The target is a lysozyme inhibitor LprI-like N-terminal domain-containing protein from Sphingomonadaceae, possibly just one domain of it: MRNIAVIGGLAATILAFSGAPRLTATSDAAGLPQARNASCDDPKTAFDNVYCERKVYMQADTDLNAAYKKLRTLLKVADRATLLQSQRTWIRQRDSRCGLTEGDSIKINLVCAKDMTIERTNWLNDRSRECTSSGCRSSKLDE

The starting design is an 84-residue minibinder: QKKPPASTVKKGEEMAKLLKEEVKKTKLPKKVRKELNKAAESLKAAAKKPPSELKKAQFFIKALKKNKKAAKILDDTYDKVENQ

A model of the two together, with the target as the first chain:
């Protein structure tokens, strides 16, 4: 689940985005080299669109994992186990709905996976916001 | 908008060629090499599709999610193709 290898540039990247929700656009809005690719700002071919959708999906997956990690740190131990199981179930659902097995590999419908991943990230962030305001709602963590 | 431009098909072919060359030069696990080659073929195949079928496009990304070096190689190769 964690290829936060992006964390490899973590300290510098995090500082560039320090407390800057929505990127603050301290530099280029995405702040990442791939986000400054002109082909993804205005894709003109099917080739560019597929490449750019891949980048968007991978960023969405990274954001999902960050949102999960944040929520996990706010939860008591018993609730962490519930969240983990819920997340594993959701991942299987995403793979089933958006994936197609081809030999020993899985093709992924990028739009399907991106949309599901963004929706789940929003759900995780809602749970975190509850934890930091009115209190964690353990009964919501299983879905 | 029914047929892809010939230049788009050539970009897909060049992308696949350059990616394979970079994979040969880079120390990567065998499984990751295989997945990068599959990703290159997916992009090449997408270059042959009409723009109206964009949402049906698919991409092999499982190994890329687990290997930051492989994802960087793909991105750098794409940038080389787009800057030429």
């Amino acid at each position: 689940m964690r290829n936060i290898a992006v964390i490899g540039g973590l300290a510098a990247t995090i500082l560039a985005f320090s407390g800057a929700p929505r990127l603050t656009a301290t530099s280029d809005a995405a702040g990442l080299p791939q986000a400054r690719n002109a082909s993804c700002d205005d894709p003109k071919t099917a080739f560019d669109n597929v490449y750019c959708e891949r980048k968007v999906y991978m960023q969405a997956d990274t954001d999902l994992n960050a949102a999960y990690k944040k929520l996990r740190t706010l939860l008591k131990v018993a609730d962490r186990a519930t969240l983990l199981q819920s997340q594993r179930t959701w991942i299987r659902q995403r793979d089933s709905r958006c994936g197609l097995t081809e030999g020993d590999s899985i093709k992924i419908n990028l739009v399907c996976a991106k949309d599901m991943t963004i929706e789940r990230t929003n759900w995780l962030n809602d749970r975190s916001r509850e934890c930091t305001s009115s209190g964690c709602r353990s009964s919501k963590l299983d879905e | 908008q029914k047929k892809p431009p010939a230049s788009t098909v050539k970009k897909g072919e060049e992308m696949a060629k350059l990616l394979k060359e970079e994979v040969k030069k880079t120390k990567l696990p065998k499984k990751v090499r295989k997945e990068l080659n599959k990703a290159a073929e997916s992009l090449k195949a997408a270059a042959k599709k009409p723009p109206s079928e964009l949402k049906k496009a698919q991409f092999f990304i499982k190994a890329l999610k687990k290997n930051k070096k492989a994802a960087k190689i793909l991105d750098d190769t794409y940038d080389k193709v787009e800057n030429q």

The site on the target combines a helical face, carrying F47, V50, Y51, R54 and Y57, with a strand running through S105 to N109. The binder lays helices against the former and a short strand along the latter. All structures and effects here are computed predictions, and none has been confirmed by experiment.

Mutations always refer to the binder. Each mutant is built on the reference, the best design so far, and its mutations are kept only if it ranks better.

What does T8V + F59K do to the starting design? It is predicted to diminish binding, and the mutant cannot be placed reliably on the target. Binder T8, in helix 1, rests on target T45, while F59, in the strand, lies against target R54 and L110 and pairs its backbone with I108. Lysine may be a poor substitute for a ring beside arginine and leucine, though this pair alone cannot show it.

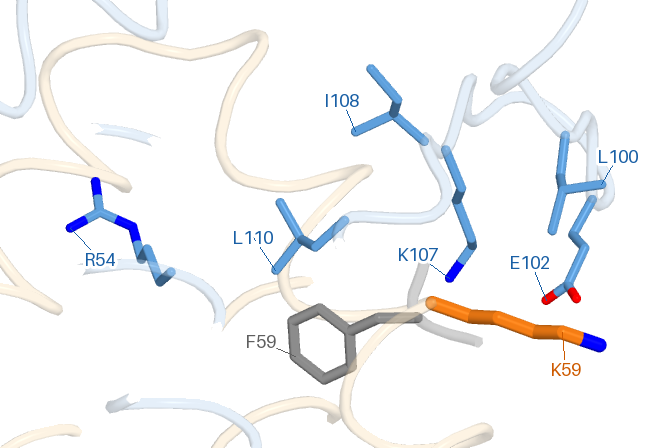
F59K near target R54, I108 and L110, with the old side chain in gray, the new one in orange and target residues in blue. Each close-up shows one of several predicted models, with close polar atoms joined by dashes; a bond that most other predictions lack is treated as absent in the text.

How about T8V + L74M? Predicted affinity is essentially unchanged. Valine still touches target T45, and methionine in helix 4 leans on target R54 as leucine does. Since T8V is tolerated here, F59K becomes the likelier cause of the previous loss.

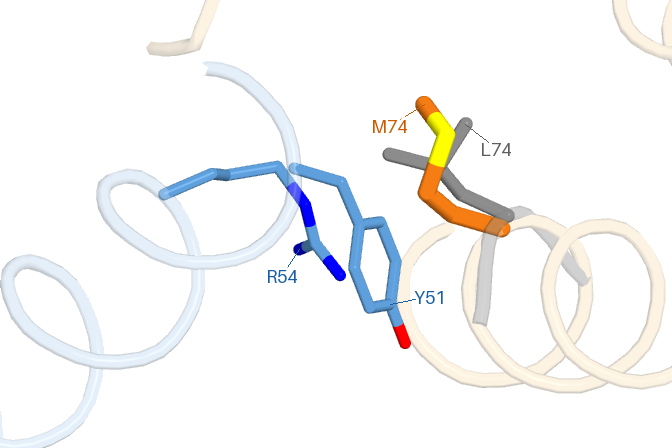
L74M beside target Y51 and R54.

Does it matter which leucine isomer is used, as in L54I + I61L? The mutant ranks about level, although the binder shifts. Residue 54, in helix 3, leaves target V50 for K44, T45 and A46 while staying by N49. Strand residue 61 trades target R54, Y57 and I108 for K107. The binder appears to have more than one comparable way to sit.

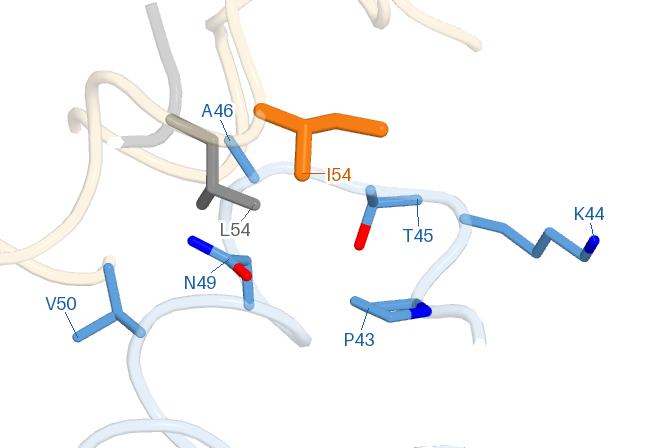
L54I with target K44, T45, A46, N49 and V50.

What follows from A47K + L54V? The result is a predicted loss, with no dependable binding position. In the reference, A47 in helix 2 meets target F47, and L54 covers target N49 and V50. A long, charged lysine could crowd a spot that suits alanine, but the valine's share is unknown.

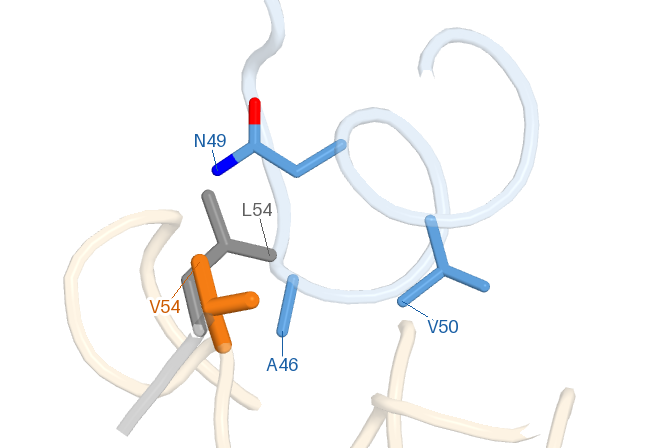
L54V near target A46, N49 and V50.

Where does M15Q + I61P lead? Predicted affinity increases greatly, and this mutant becomes the reference. In helix 1, glutamine keeps methionine's contact with target F47 and adds hydrogen bonds to T45 and D48, a sensible match for a polar rim around an aromatic ring. Proline gives up isoleucine's contacts with target R54, Y57 and I108 and only grazes I106 and K107.

The binder also shifts, and its F60 takes over from F59 against target R54, L110 and the I108 backbone. Proline, lacking a backbone NH, may encourage this new strand register, but neither mutation is tested alone.

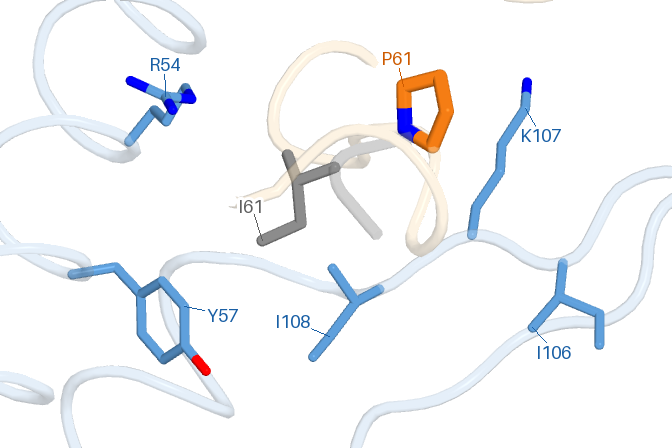
I61P with target R54, Y57, I106, K107 and I108.

What do two serines in helix 4, A71S + E82S, bring? They bring a large predicted loss. Residue 71 only brushes target R54 before and after, now grazing M58 too. Residue 82 loses its hydrogen bond to target S39, but also escapes a like charge at D48, and binder Q15 loses its bond to target T45. These modest changes do not readily explain so large a drop.

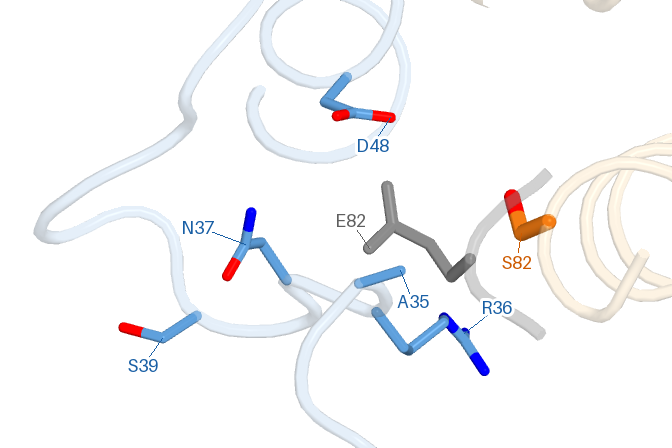
E82S near target N37, S39 and D48.

And F60I + D75N? This pair is computed to be strongly unfavorable, leaving the binder's placement uncertain. In the reference, F60 spreads over target V50, R54 and L110, while D75 in helix 4 forms a hydrogen bond to target Y51 and a salt bridge to target K55. Isoleucine lacks the broad ring and asparagine lacks the charge, so either could be responsible.

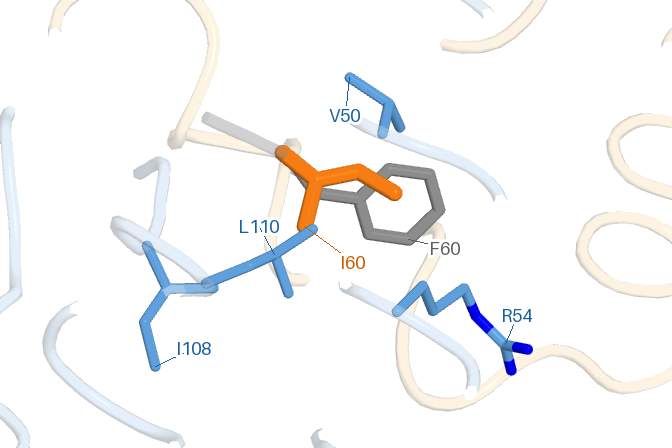
F60I, with the mutant laid onto the reference's pose, near target V50, R54, I108 and L110.

How does L54A + K65L compare? It is predicted to boost binding, so the reference now takes on both mutations. Alanine sits against target P43 and T45, where leucine touched A46, and neighboring binder K55 gains contacts with target C40, P43 and N49. In the loop after the strand, lysine 65 lay on target Y57, uncomfortably near the positive R94. Leucine removes that charge and rests on Y57 and M58. Both changes plausibly improve the fit, and the credit cannot be divided.

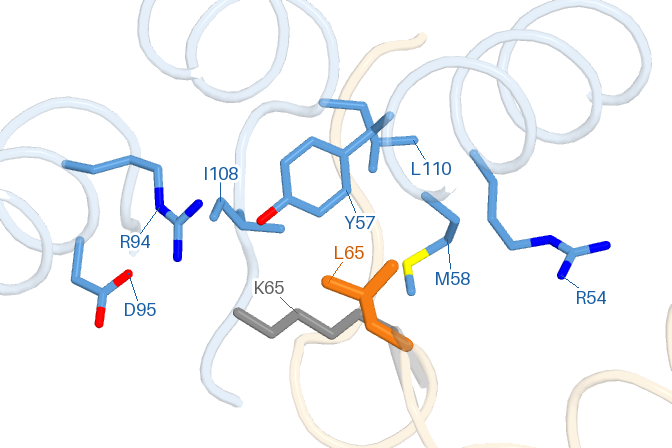
K65L with target Y57, M58 and R94.

What happens with A54Q + Q58L? The mutant ranks worse. Glutamine 54 gives up alanine's fit against target P43 and T45, making only glancing contacts. In the loop before the strand, leucine 58 keeps the backbone pairing with target L110 but leaves N109 and V111 for N49 and E53. The lost hydrogen bond to N109 might matter less than putting a greasy side chain in these polar surroundings.

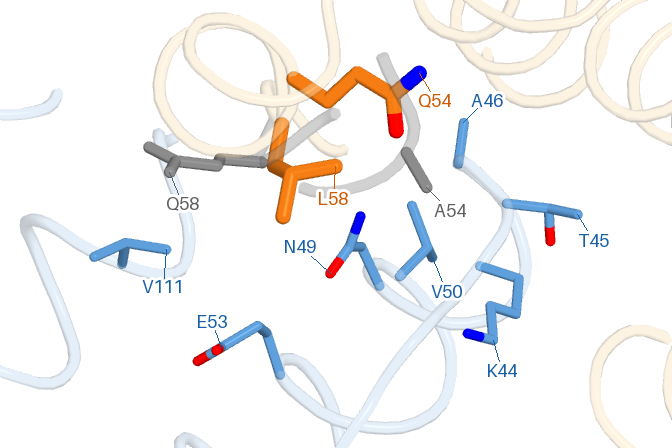
Q58L + A54Q among target T45, A46, N49, E53 and V111.

What comes of moving charges with E35K + A71E? There is no clear predicted change. Glutamate 71 settles on target R54 and forms a salt bridge with target K55. In helix 2, however, residue 35 loses its hydrogen bond to target S105, and binder K34 and K38 lose their salt bridges to target D104. The gains and losses may cancel.

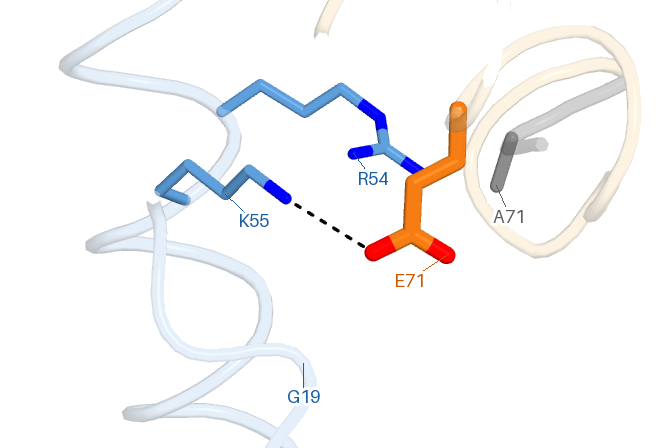
A71E beside target R54 and K55.

Do the larger side chains of K31R + Y78W make a difference? Predicted affinity holds steady. Arginine keeps lysine's hydrogen bond to the backbone of target D104. Tryptophan, in helix 4, stays on target F47 and Y51 and extends to S39, C40 and C52, but lacks tyrosine's hydrogen bond to D48. Covering more surface does not automatically help.

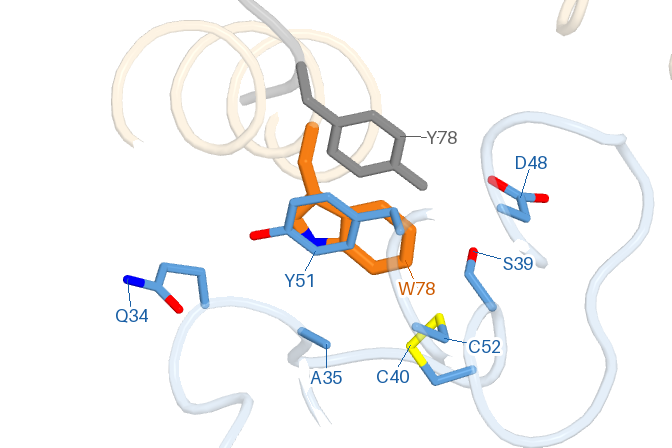
Y78W with target S39, C40, D48, Y51 and C52.

What is the effect of Q58K + F60Y? The ranking hardly moves. Tyrosine reproduces phenylalanine's contacts with target V50, R54, L110 and the I108 backbone, suggesting that either ring serves. Lysine 58 stays by target N109, V111 and L110 without the hydrogen bond to N109, so that bond looks dispensable.

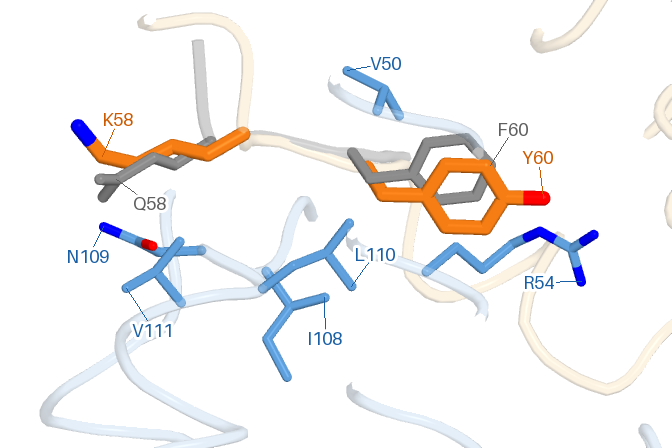
F60Y + Q58K, with the old binder laid onto the new pose, near target V50, R54 and I108 to V111.

How does the loop respond to L65R + K66T? Predicted affinity decreases sharply. Arginine forms a hydrogen bond to target Y57 and touches I108, but it leaves M58 and restores a positive charge near R94. Threonine loses lysine's salt bridge to target D61 and barely reaches M58. Both changes seem to worsen the charge match.

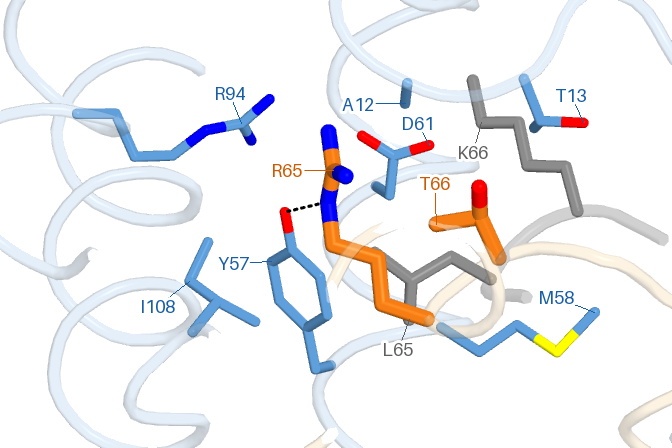
L65R + K66T, with the old binder laid onto the new pose, near target Y57, M58, D61 and R94.

What about K55N + F60V? This is another large predicted loss, and the binder shifts. Asparagine 55 has none of lysine's contacts with target C40, P43 and N49. Valine keeps the pairing with target I108 and touches L110, but no longer reaches V50 or R54. Together with F60I and F60Y, this suggests that position 60 needs a ring, though each was tested alongside another mutation.

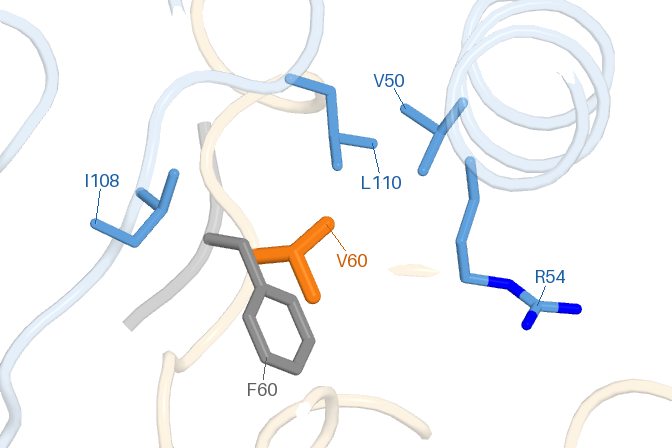
F60V with target V50, R54, I108 and L110.

What if phenylalanine goes in twice, as P61F + L65F? The pair is computed to be unfavorable. F61 lies on target S105 and K107, where proline barely made contact, and F65 keeps Y57 but exchanges M58 for I108 and L110. Meanwhile, binder A54 lifts off target P43 and T45. The added bulk, or the loss of proline's backbone constraint, may unsettle the fit.

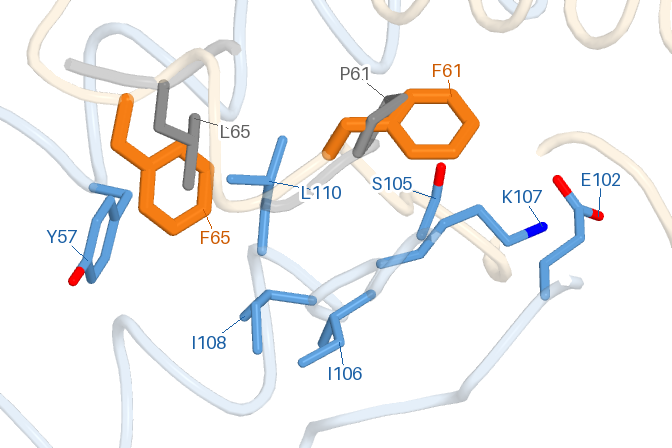
L65F + P61F near target Y57, S105, K107, I108 and L110.

How does A46L + F59E fare? It is computed to be roughly neutral. Leucine in helix 2 firms up a faint contact with the target's own A46. Glutamate 59 keeps target L100, loses the ring's contacts with K107, I108 and N109, and approaches the like charge of E102. The leucine may compensate, or position 59 may matter less now that F60 has its former job.

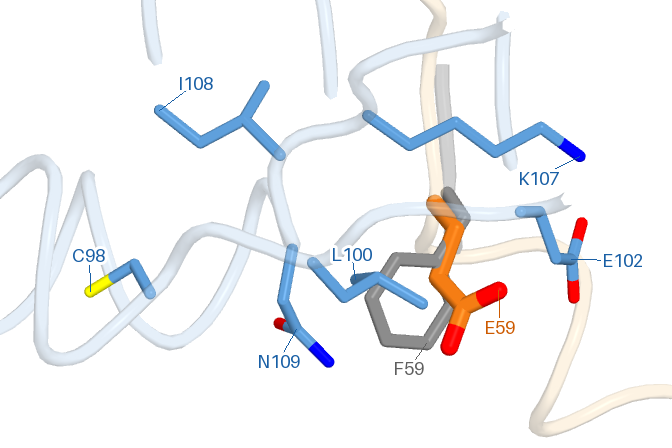
F59E with target L100, E102, K107, I108 and N109.

What does L43F + L74D produce? Predicted affinity falls steeply. Phenylalanine in helix 2 adds target Y51 to leucine's contact with F47. Aspartate 74 replaces nonpolar contact with target R54 by a salt bridge and forms a hydrogen bond to Y51. Yet binder D75 loses its bonds to target Y51 and K55, and binder K66 loses target D61. The new acid may simply compete with its neighbor, which the tolerated methionine would not, although the phenylalanine could also contribute.

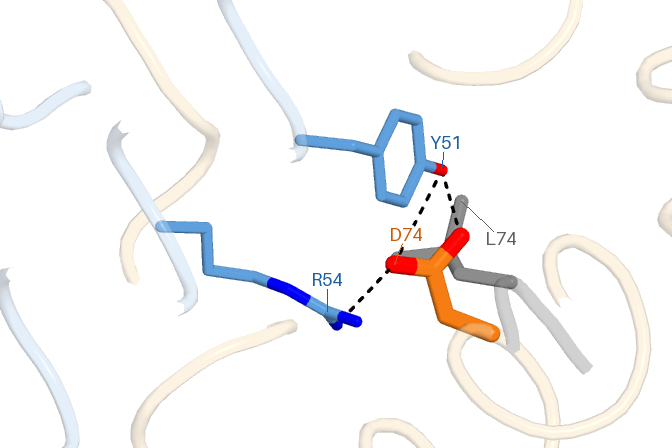
L74D beside target Y51 and R54.

And what of K55G + K56E in helix 3? The mutant ranks worse, and the binder moves. Glycine loses lysine's contacts with target C40, P43 and N49, while residue 56 has no lasting contact in either form. Those K55 contacts also fade in some neutral mutants, so a helix loosened by glycine or the change in charge may matter more.

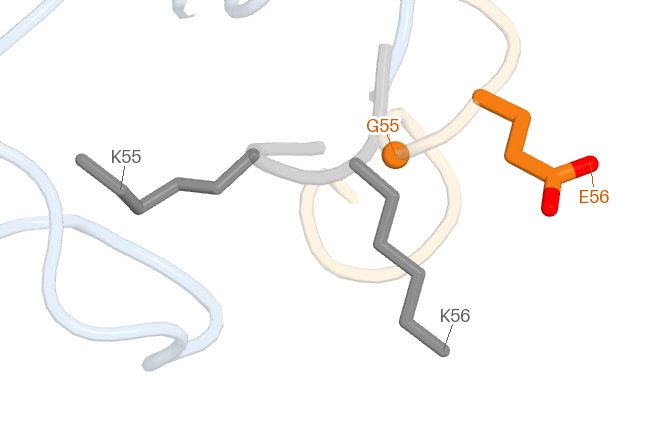
K55G + K56E, with the old binder laid onto the new pose and no target residue close enough to draw.

The best design is therefore M15Q + L54A + I61P + K65L, which ranks far better than the start and has a confidently predicted interface: QKKPPASTVKKGEEQAKLLKEEVKKTKLPKKVRKELNKAAESLKAAAKKPPSEAKKAQFFPKALLKNKKAAKILDDTYDKVENQ

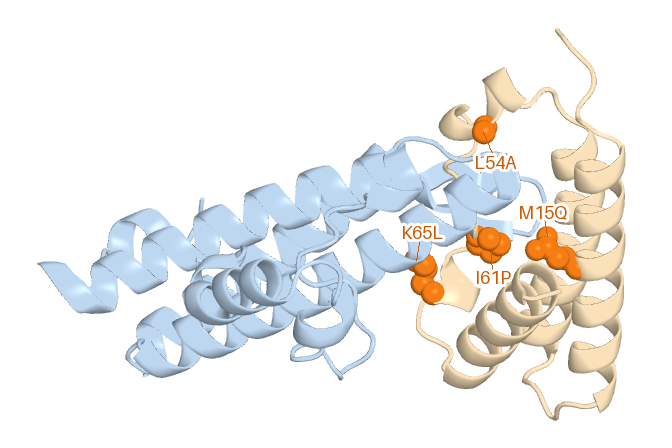
The final complex, with the target in pale blue, the binder in pale orange and the mutated side chains as orange spheres.

For this target, the predictions favor a binder strand that pairs with the backbone of target I106, I108 and L110, with phenylalanine or tyrosine at binder position 60 covering target V50, R54 and L110. Proline at 61 and glutamine at 15 are favored as a pair. So are a small alanine at 54, facing target P43 and T45, and leucine at 65, on target Y57 and M58. Target F47 is covered by binder Q15, L43 and an aromatic residue at 78, and target R54 accepts leucine or methionine at 74.

Around this core, the predictions favor keeping complementary charges: binder D75 against target R54 and K55, and binder K66 against target D61. Lysine at binder position 55 is also worth retaining. Because every mutation comes with a partner, the warnings are inferences: avoid a branched aliphatic residue at 60, a positive charge at 65 near target R94, a second acid at 74, and extra bulk at 61 and 65 together.